Substitutions in a nanobody designed against uracil-DNA glycosylase

The target is a bacterial uracil-DNA glycosylase: MQIITDWNEELANEFKQPYFQQLIQAVQHAYEKETVFPAKQDLFRAFNETPFNQTKVVIIGQDPYHGVNQANGLSFSVAKGQTIPPSLRNIFKELSDDMQISEPKHGDLTGWANQGVLLLNSVLTVRDGEAFSHQNLGWEQFTDHVIEKISKQKENVVFILWGKHALKKGQTINPFKHLVIHSAHPSPLSAYRGFFGSKPFSKTNQYLIEKGKNPIDWRIS

The starting nanobody, numbered sequentially rather than by an antibody scheme, is: DVQLVESGGGLVQPGGSLRLSCAASGFTFSDYVLGWFRQAPGKEREFIGAIRSTNGIKFYAVSVKGRFTISRDNSKNTLYLQMNSLRPEDTAVYYCAALRILLGSSTQEFYWGQGTLVTVSS

Backbone model:
């Protein structure tokens, strides 16, 4: 349950805040008394796989998958061997169409994270079987600060905001300094209303190249 | 048609104050972020500050934080920039900008005004 990258320095003042100390105590208590996802060692995996200085794309999720062995600490990602959830299946369908590559065979997005794609949920924990069960612990205040830190301290980052909840989460992003890509959520309930055809992967790479940054290799192997 | 018309530029002495206005028309405020940029001779256009129309969240460049204040009057569809403690390096053409994030697209609609000149000189 530890951040081991330069995020530790960047978030040091936030870790000192009383609300954050209360948040971590509540989360530790929940891990002790309840079945909580992701596994405790994966709680801060997004920060450990994607250092602050390497972050060039941010994809915002809501909360972790609430099923056993699904959540792996990265938004939308599932461990290898797990059934690809419906929203991630639609993300992969759009990826295949947008980038003209084969659909991925598994849902582990670690390869994206290691290339500077911060896969950040708004709420970092969830109780088994109960979506949004930890939304009131203070996670959203913490992750709001993370997004604001990136917006203030970095330039030319791509923020991918799927659906109304992600758009609201992204209200503190300075859209004159960064690229904001907003579309309908990839959920089967909304994907045909503007997610499919939105081409977020090629638009991201076009922007990164224009700003002198290496593009993302979006393939999942 | 989105239209942005700046006014209030002029000559001011160092340490002085000036208030810029940007009259906006042709759009629905809730869809836009409104902002100010400036361009000094021979330099690139520089972000100064912005305000999100829906909730009033403000952004400022480090170079002007604490000296400049962005605000809006929704009843007049007008964006303001209050500039205090002006310095000669603040001399520039100041531009109003509006940005719409389109649903289902990464294409951002940028709209610019014509600019208003601010000169800070003795």
């Amino acid at each position: 349950m530890q951040i081991i990258t330069d995020w530790n320095e960047e978030l040091a003042n936030e870790f000192k805040q009383p609300y954050f100390q209360q948040l971590i105590q509540a989360v530790q208590h929940a891990y002790e008394k309840e079945t909580v996802f992701p596994a405790k060692q994966d709680l801060f995996r997004a920060f450990n796989e994607t250092p602050f200085n390497q972050t060039k794309v941010v994809i915002i999720g809501q909360d972790p998958y609430h099923g056993v062995n699904q959540a792996n600490g990265l938004s939308f990602s599932v461990a290898k061997g797990q059934t690809i959830p419906p929203s991630l299946r639609n993300i992969f369908k759009e990826l295949s169409d947008d980038m003209q590559i084969s659909e991925p065979k598994h849902g582990d997005l670690t390869g994206w994270a290691n290339q500077g794609v911060l896969l950040l949920n708004s709420v970092l924990t969830v109780r088994d079987g109960e979506a949004f069960s930890h939304q009131n612990l203070g996670w959203e205040q913490f992750t709001d600060h993370v997004i604001e830190k990136i917006s203030k301290q970095k330039e030319n980052v791509v923020f991918i905001l799927w659906g109304k909840h992600a758009l609201k989460k992204g209200q503190t992003i300075n859209p004159f300094k960064h690229l904001v890509i907003h579309s309908a959520h990839p959920s089967p309930l909304s994907a045909y209303r503007g997610f499919f055809g939105s081409k977020p992967f090629s638009k991201t790479n076009q922007y990164l190249i224009e700003k002198g940054k290496n593009p993302i290799d979006w393939r999942i192997s | 048609d989105v239209q942005l018309v700046e006014s209030g530029g002029g000559l001011v002495q160092p340490g002085g104050s000036l208030r810029l206005s940007c009259a906006a028309s042709g759009f629905t405020f809730s869809d836009y972020v409104l902002g100010w940029f400036r361009q000094a001779p021979g330099k690139e256009r520089e972000f100064i500050g912005a305000i999100r129309s829906t909730n009033g969240i403000k952004f400022y460049a480090v170079s002007v934080k604490g000296r400049f204040t962005i605000s809006r009057d929704n009843s007049k569809n007008t964006l303001y920039l209050q500039m205090n403690s002006l310095r000669p390096e603040d001399t520039a053409v100041y531009y109003c900008a509006a940005l719409r994030i389109l649903l289902g697209s990464s294409t951002q609609e940028f709209y610019w005004g014509q600019g208003t000149l601010v000169t800070v000189s003795s």

All structures and binding outcomes here are computer predictions, not measurements.

Upon the L34M and T107D substitutions, the complex with the target is predicted to form more readily. Binder position 34, in CDR1, only grazes target F176 as either leucine or methionine, and position 107, in CDR3, has no lasting contact before or after. The contacts do not explain the gain, and neither substitution can be credited alone. This variant becomes the current lead.

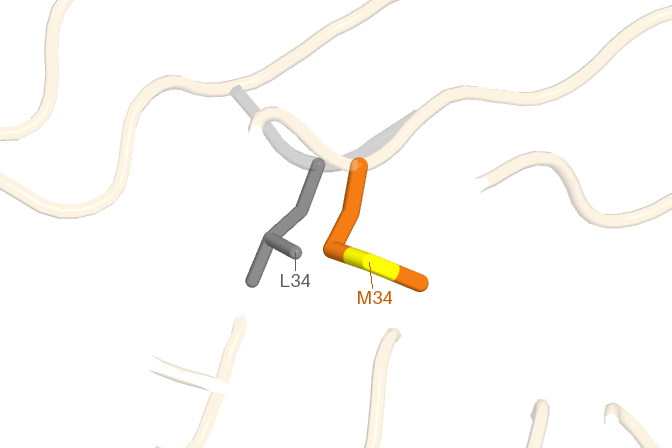
L34M is shown with the old side chain in gray and the new one in orange; target residues, blue in close-ups, are too distant to appear here. These views use one predicted model apiece and draw its polar contacts as dashes; only those that persist from model to model count as bonds in the text.

It seems from the prediction that the F59Y/S105G variant binds far less strongly than the current lead. In the lead, F59 of CDR2 lies against the target loop from T172 to P175, while S105 of CDR3 brushes target H182 and K203. The variant cannot be placed reliably on the target. The added hydroxyl may crowd the loop, or glycine may loosen CDR3.

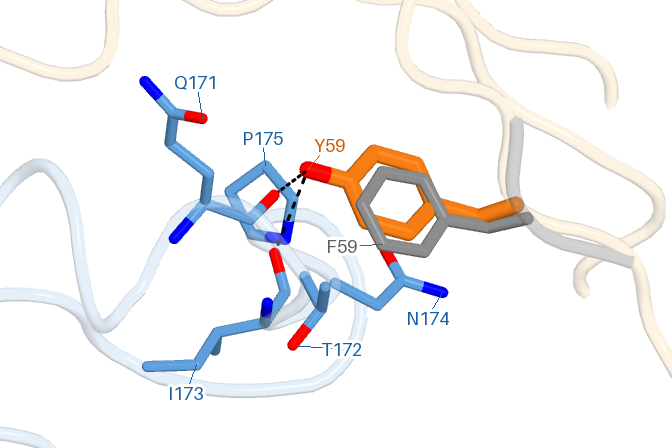
F59Y is shown beside target residues Q171 to P175.

Predicted binding by the F59H/G104D variant trails far behind that of the current lead. No dependable complex emerges. Histidine offers the target loop a smaller, more polar ring than F59. Binder G104 forms a backbone-to-backbone hydrogen bond with target H182, and such a close approach may leave little room for a charged side chain.

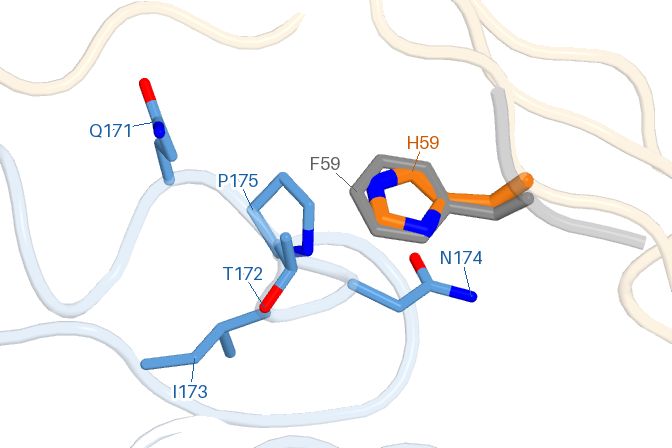
F59H is shown with the target loop from Q171 to P175.

The I57V/F59I variant is predicted to be a much weaker binder than the current lead. Its position on the target is uncertain. In the lead, I57 rests on target Q171, beside the stretch covered by F59. Shortening one side chain and exchanging the other's flat ring for a branched group plausibly thins the packing of CDR2.

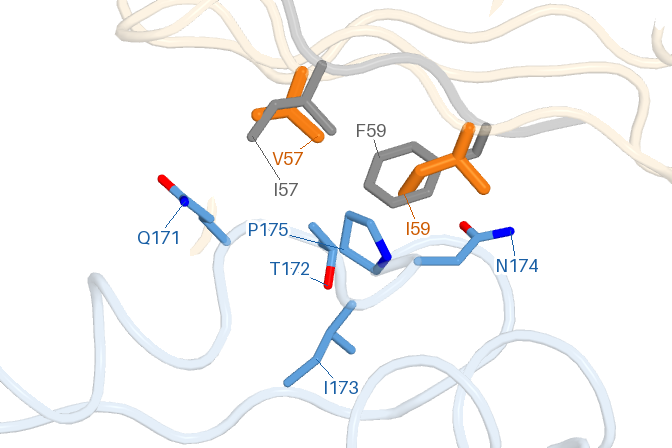
I57V and F59I are shown next to target residues Q171 to P175.

Upon Q108N substitution, the modelled complex forms more readily. The glutamine in CDR3 only skims target L179 and V180, whereas asparagine forms a hydrogen bond to the V180 backbone. The same amide, on a chain shorter by one methylene, appears better placed to meet this target strand. Q108N joins L34M and T107D in the current lead.

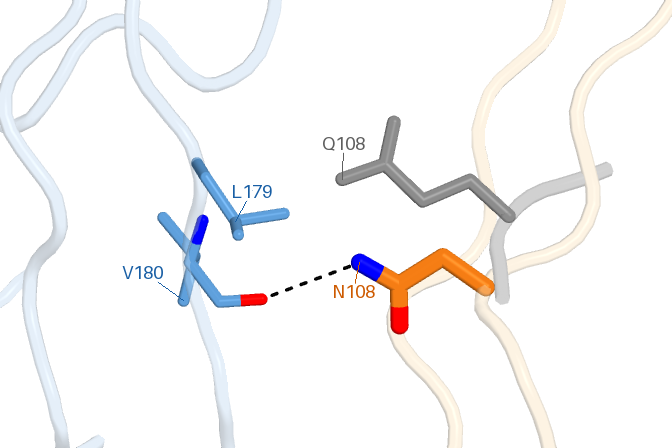
Q108N is shown with target L179 and V180.

The G35Y/R52Q variant seems, as modelled, to bind far less strongly than the current lead. It finds no well-defined binding mode. R52 of CDR2 ordinarily lies along target Q171 and hydrogen-bonds to the backbone of Q171 and I173, which a shorter, neutral glutamine may fail to reach. Tyrosine also adds a large ring where G35 of CDR1 lightly meets target F176.

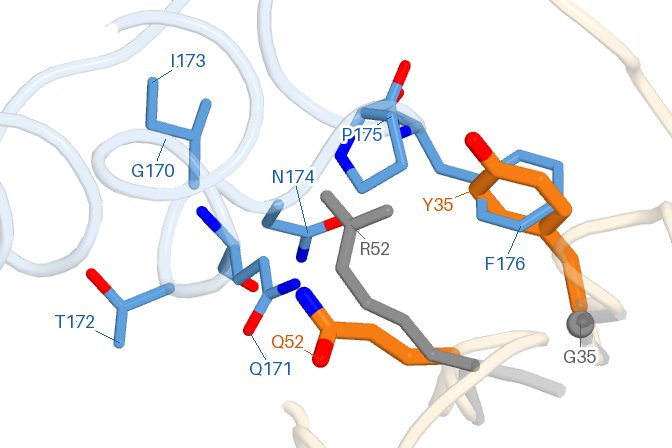
G35Y and R52Q, superimposed on the lead's pose, are shown with target residues G170 to F176.

Computed binding by the S105Q variant resembles that of the current lead. The serine makes only glancing contact with target G197, S198 and K203, while glutamine rests against G197 and hydrogen-bonds to the backbone of target F196. The cost of ordering and desolvating a flexible polar side chain may cancel the value of these contacts. The substitution is not retained.

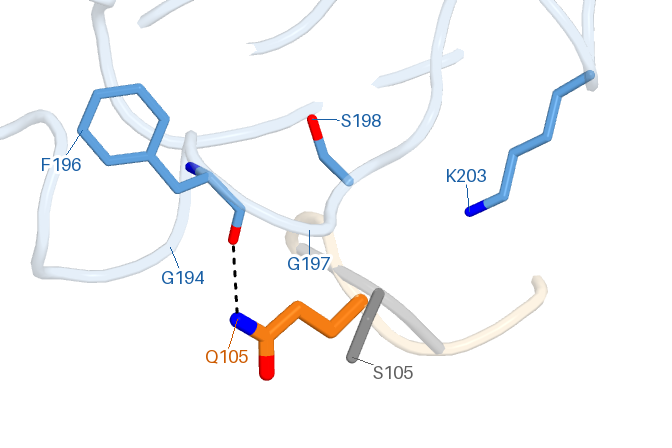
S105Q is shown among target G194, F196, G197, S198 and K203.

The A97G/I101L variant is expected to be a far weaker binder than the current lead. Without its methyl group, binder position 97 keeps only marginal contact with target F176. Position 101 still meets target V180, but elsewhere in CDR3 the G104 backbone loses its hydrogen bond to target K203. Together the substitutions may loosen the packing and shift the loop.

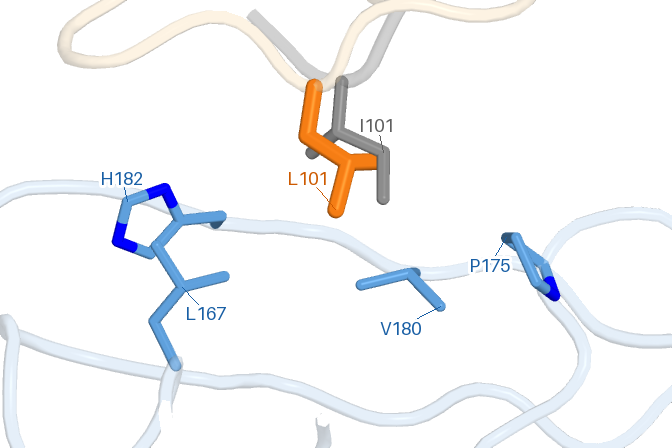
I101L is shown with target L167, P175, V180 and H182.

With G35K and L103Y, the complex is predicted to form much less readily than with the current lead. No trustworthy arrangement is found. Lysine brings bulk and charge close to the nonpolar ring of target F176. Tyrosine, for its part, may fit poorly where binder L103 lies against target H182 and S183.

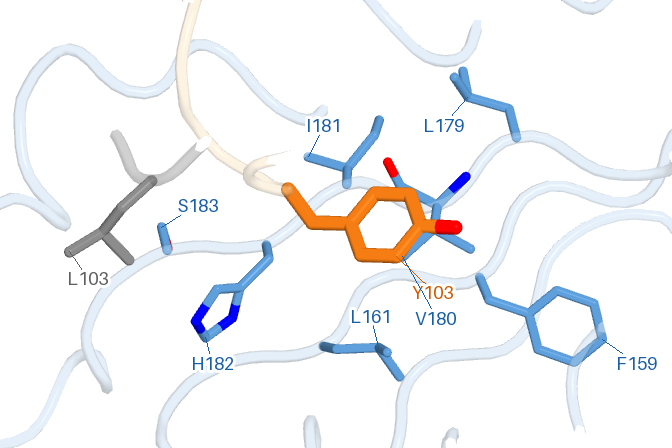
L103Y, overlaid on the lead's pose, is shown with target F159, L161 and L179 to S183.

It seems from the computation that the G35A variant binds far less strongly than the current lead. Glycine at this binder position scarcely contacts target F176, yet adding a methyl group leaves the complex without a reliable geometry. Glycine probably provides room for the target ring or permits a necessary local conformation. Either reading also fits the losses in the variants carrying tyrosine and lysine here.

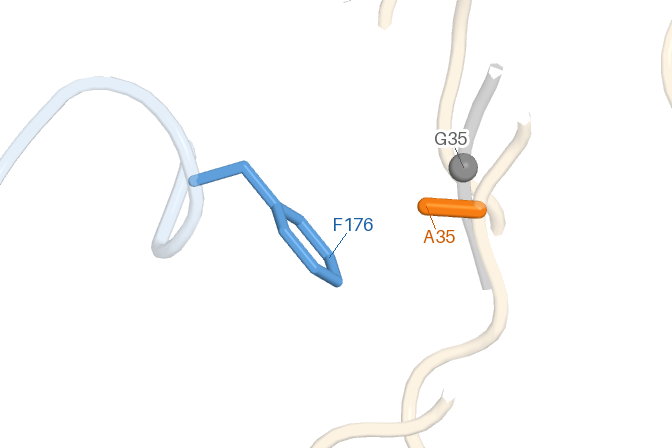
G35A is shown beside target F176.

Modelled binding by the R52T/N55T variant falls far short of that of the current lead. In the lead, R52 hydrogen-bonds to the target backbone at Q171 and I173, and N55 also bonds to Q171. The variant has no secure placement. Threonine is polar, but its short, branched side chain may be unable to span the same distances.

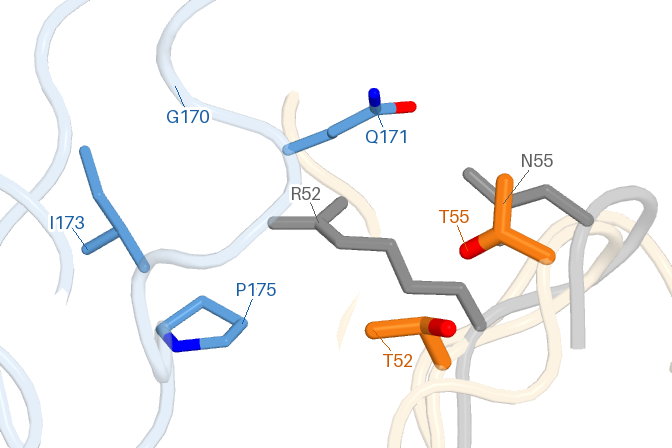
R52T and N55T are shown with target G170, Q171, I173 and P175.

The variant carrying I101L alone is predicted to be a weaker binder than the current lead. Both isomers sit against target V180, so the contacts do not account for the difference, although the branching of isoleucine near the backbone may suit CDR3 better. The loss is smaller than with A97G/I101L, suggesting that A97G adds a penalty in that pair.

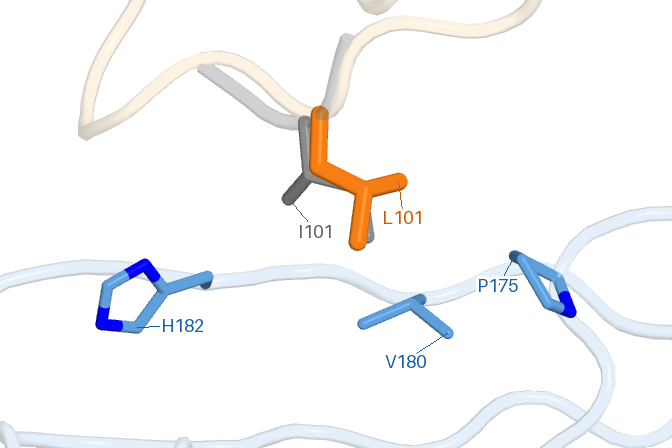
I101L is shown with target P175, V180 and H182.

Upon the F59L and L99H substitutions, the complex is expected to form far less readily, and its structure is left uncertain. Leucine removes the aromatic face that covers target T172 to P175, while histidine introduces polarity where binder L99 meets target P175 and F176. Tyrosine, histidine, isoleucine and leucine at binder position 59 all accompany large losses. This suggests a preference for phenylalanine, although each comes with a second substitution.

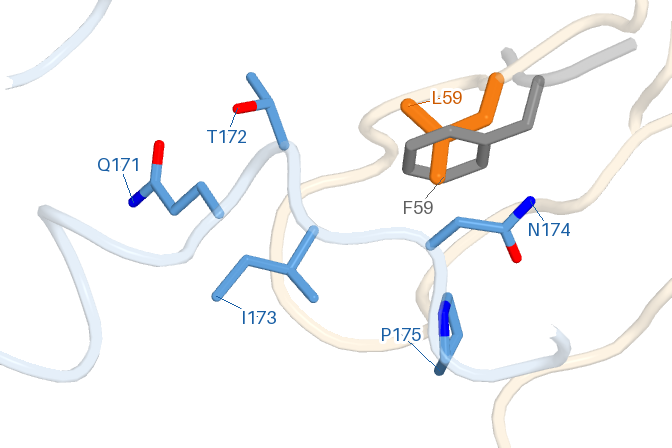
F59L is shown alongside target residues Q171 to P175.

The L103P/S106G variant appears in the prediction to bind more strongly than the current lead. Proline keeps the leucine's contact with target H182 but gives up that with S183. Where binder S106 only brushes target K203, G106 hydrogen-bonds to it through the backbone. Proline may restrain CDR3 while glycine lets it turn toward the lysine, though their effects cannot be separated. Both are carried forward.

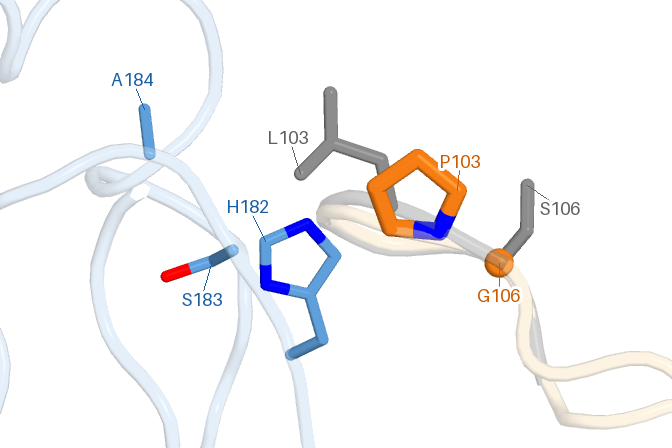
L103P and S106G are shown with target H182, S183 and A184.

Predicted binding by the M34I/A50K variant lags far behind that of the current lead. No convincing complex is obtained. Binder A50 sits directly against target F176, whereas M34 hardly reaches it. A long, charged lysine beside that ring is the likelier cause, but isoleucine at position 34 could also disturb the nanobody's own packing.

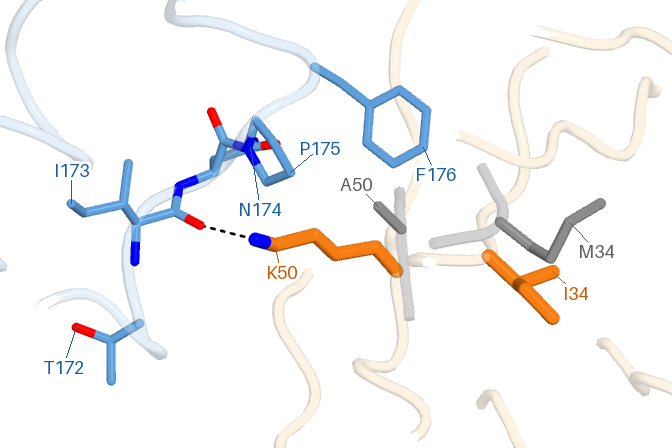
M34I and A50K are shown with target residues T172 to F176.

The best design overall carries L34M, L103P, S106G, T107D and Q108N. It is predicted to bind far better than the starting nanobody, with moderate confidence in the modelled interface. Its sequence is: DVQLVESGGGLVQPGGSLRLSCAASGFTFSDYVMGWFRQAPGKEREFIGAIRSTNGIKFYAVSVKGRFTISRDNSKNTLYLQMNSLRPEDTAVYYCAALRILPGSGDNEFYWGQGTLVTVSS

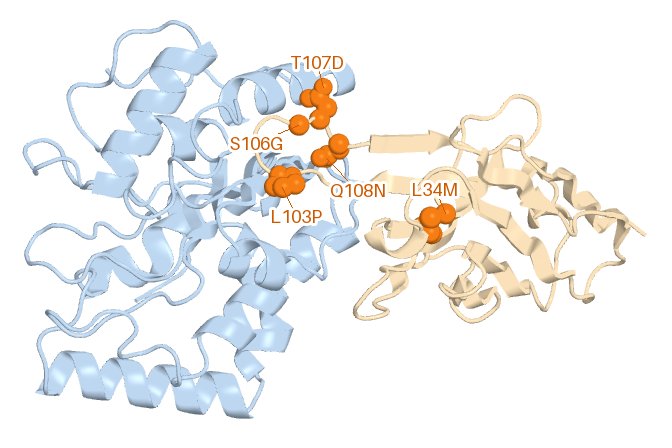
The whole final complex is shown with the target in pale blue, the binder in pale orange and the side chains that differ from the start as orange spheres.

The predictions favor a binder that encloses target F176 in a close, nonpolar pocket. Binder V33, F37, F47, A50, A97, L99 and F110 line it, and the neighboring position 35 is best left as glycine. Along the adjoining target loop, Q171 to P175, the favored CDR2 combines packing by I57 and F59 with hydrogen bonds from R52 and N55, although the evidence for these residues comes from paired substitutions.

In CDR3, the predictions favor isoleucine at 101 against target V180 and the short amide of N108 at that residue's backbone. They also favor P103 against target H182, together with glycines at 104 and 106, whose backbones bond to target K203 and, for G104, to H182. They argue against adding bulk or charge around target F176, replacing the binder's F59 ring, or shortening the CDR2 side chains that reach the target loop.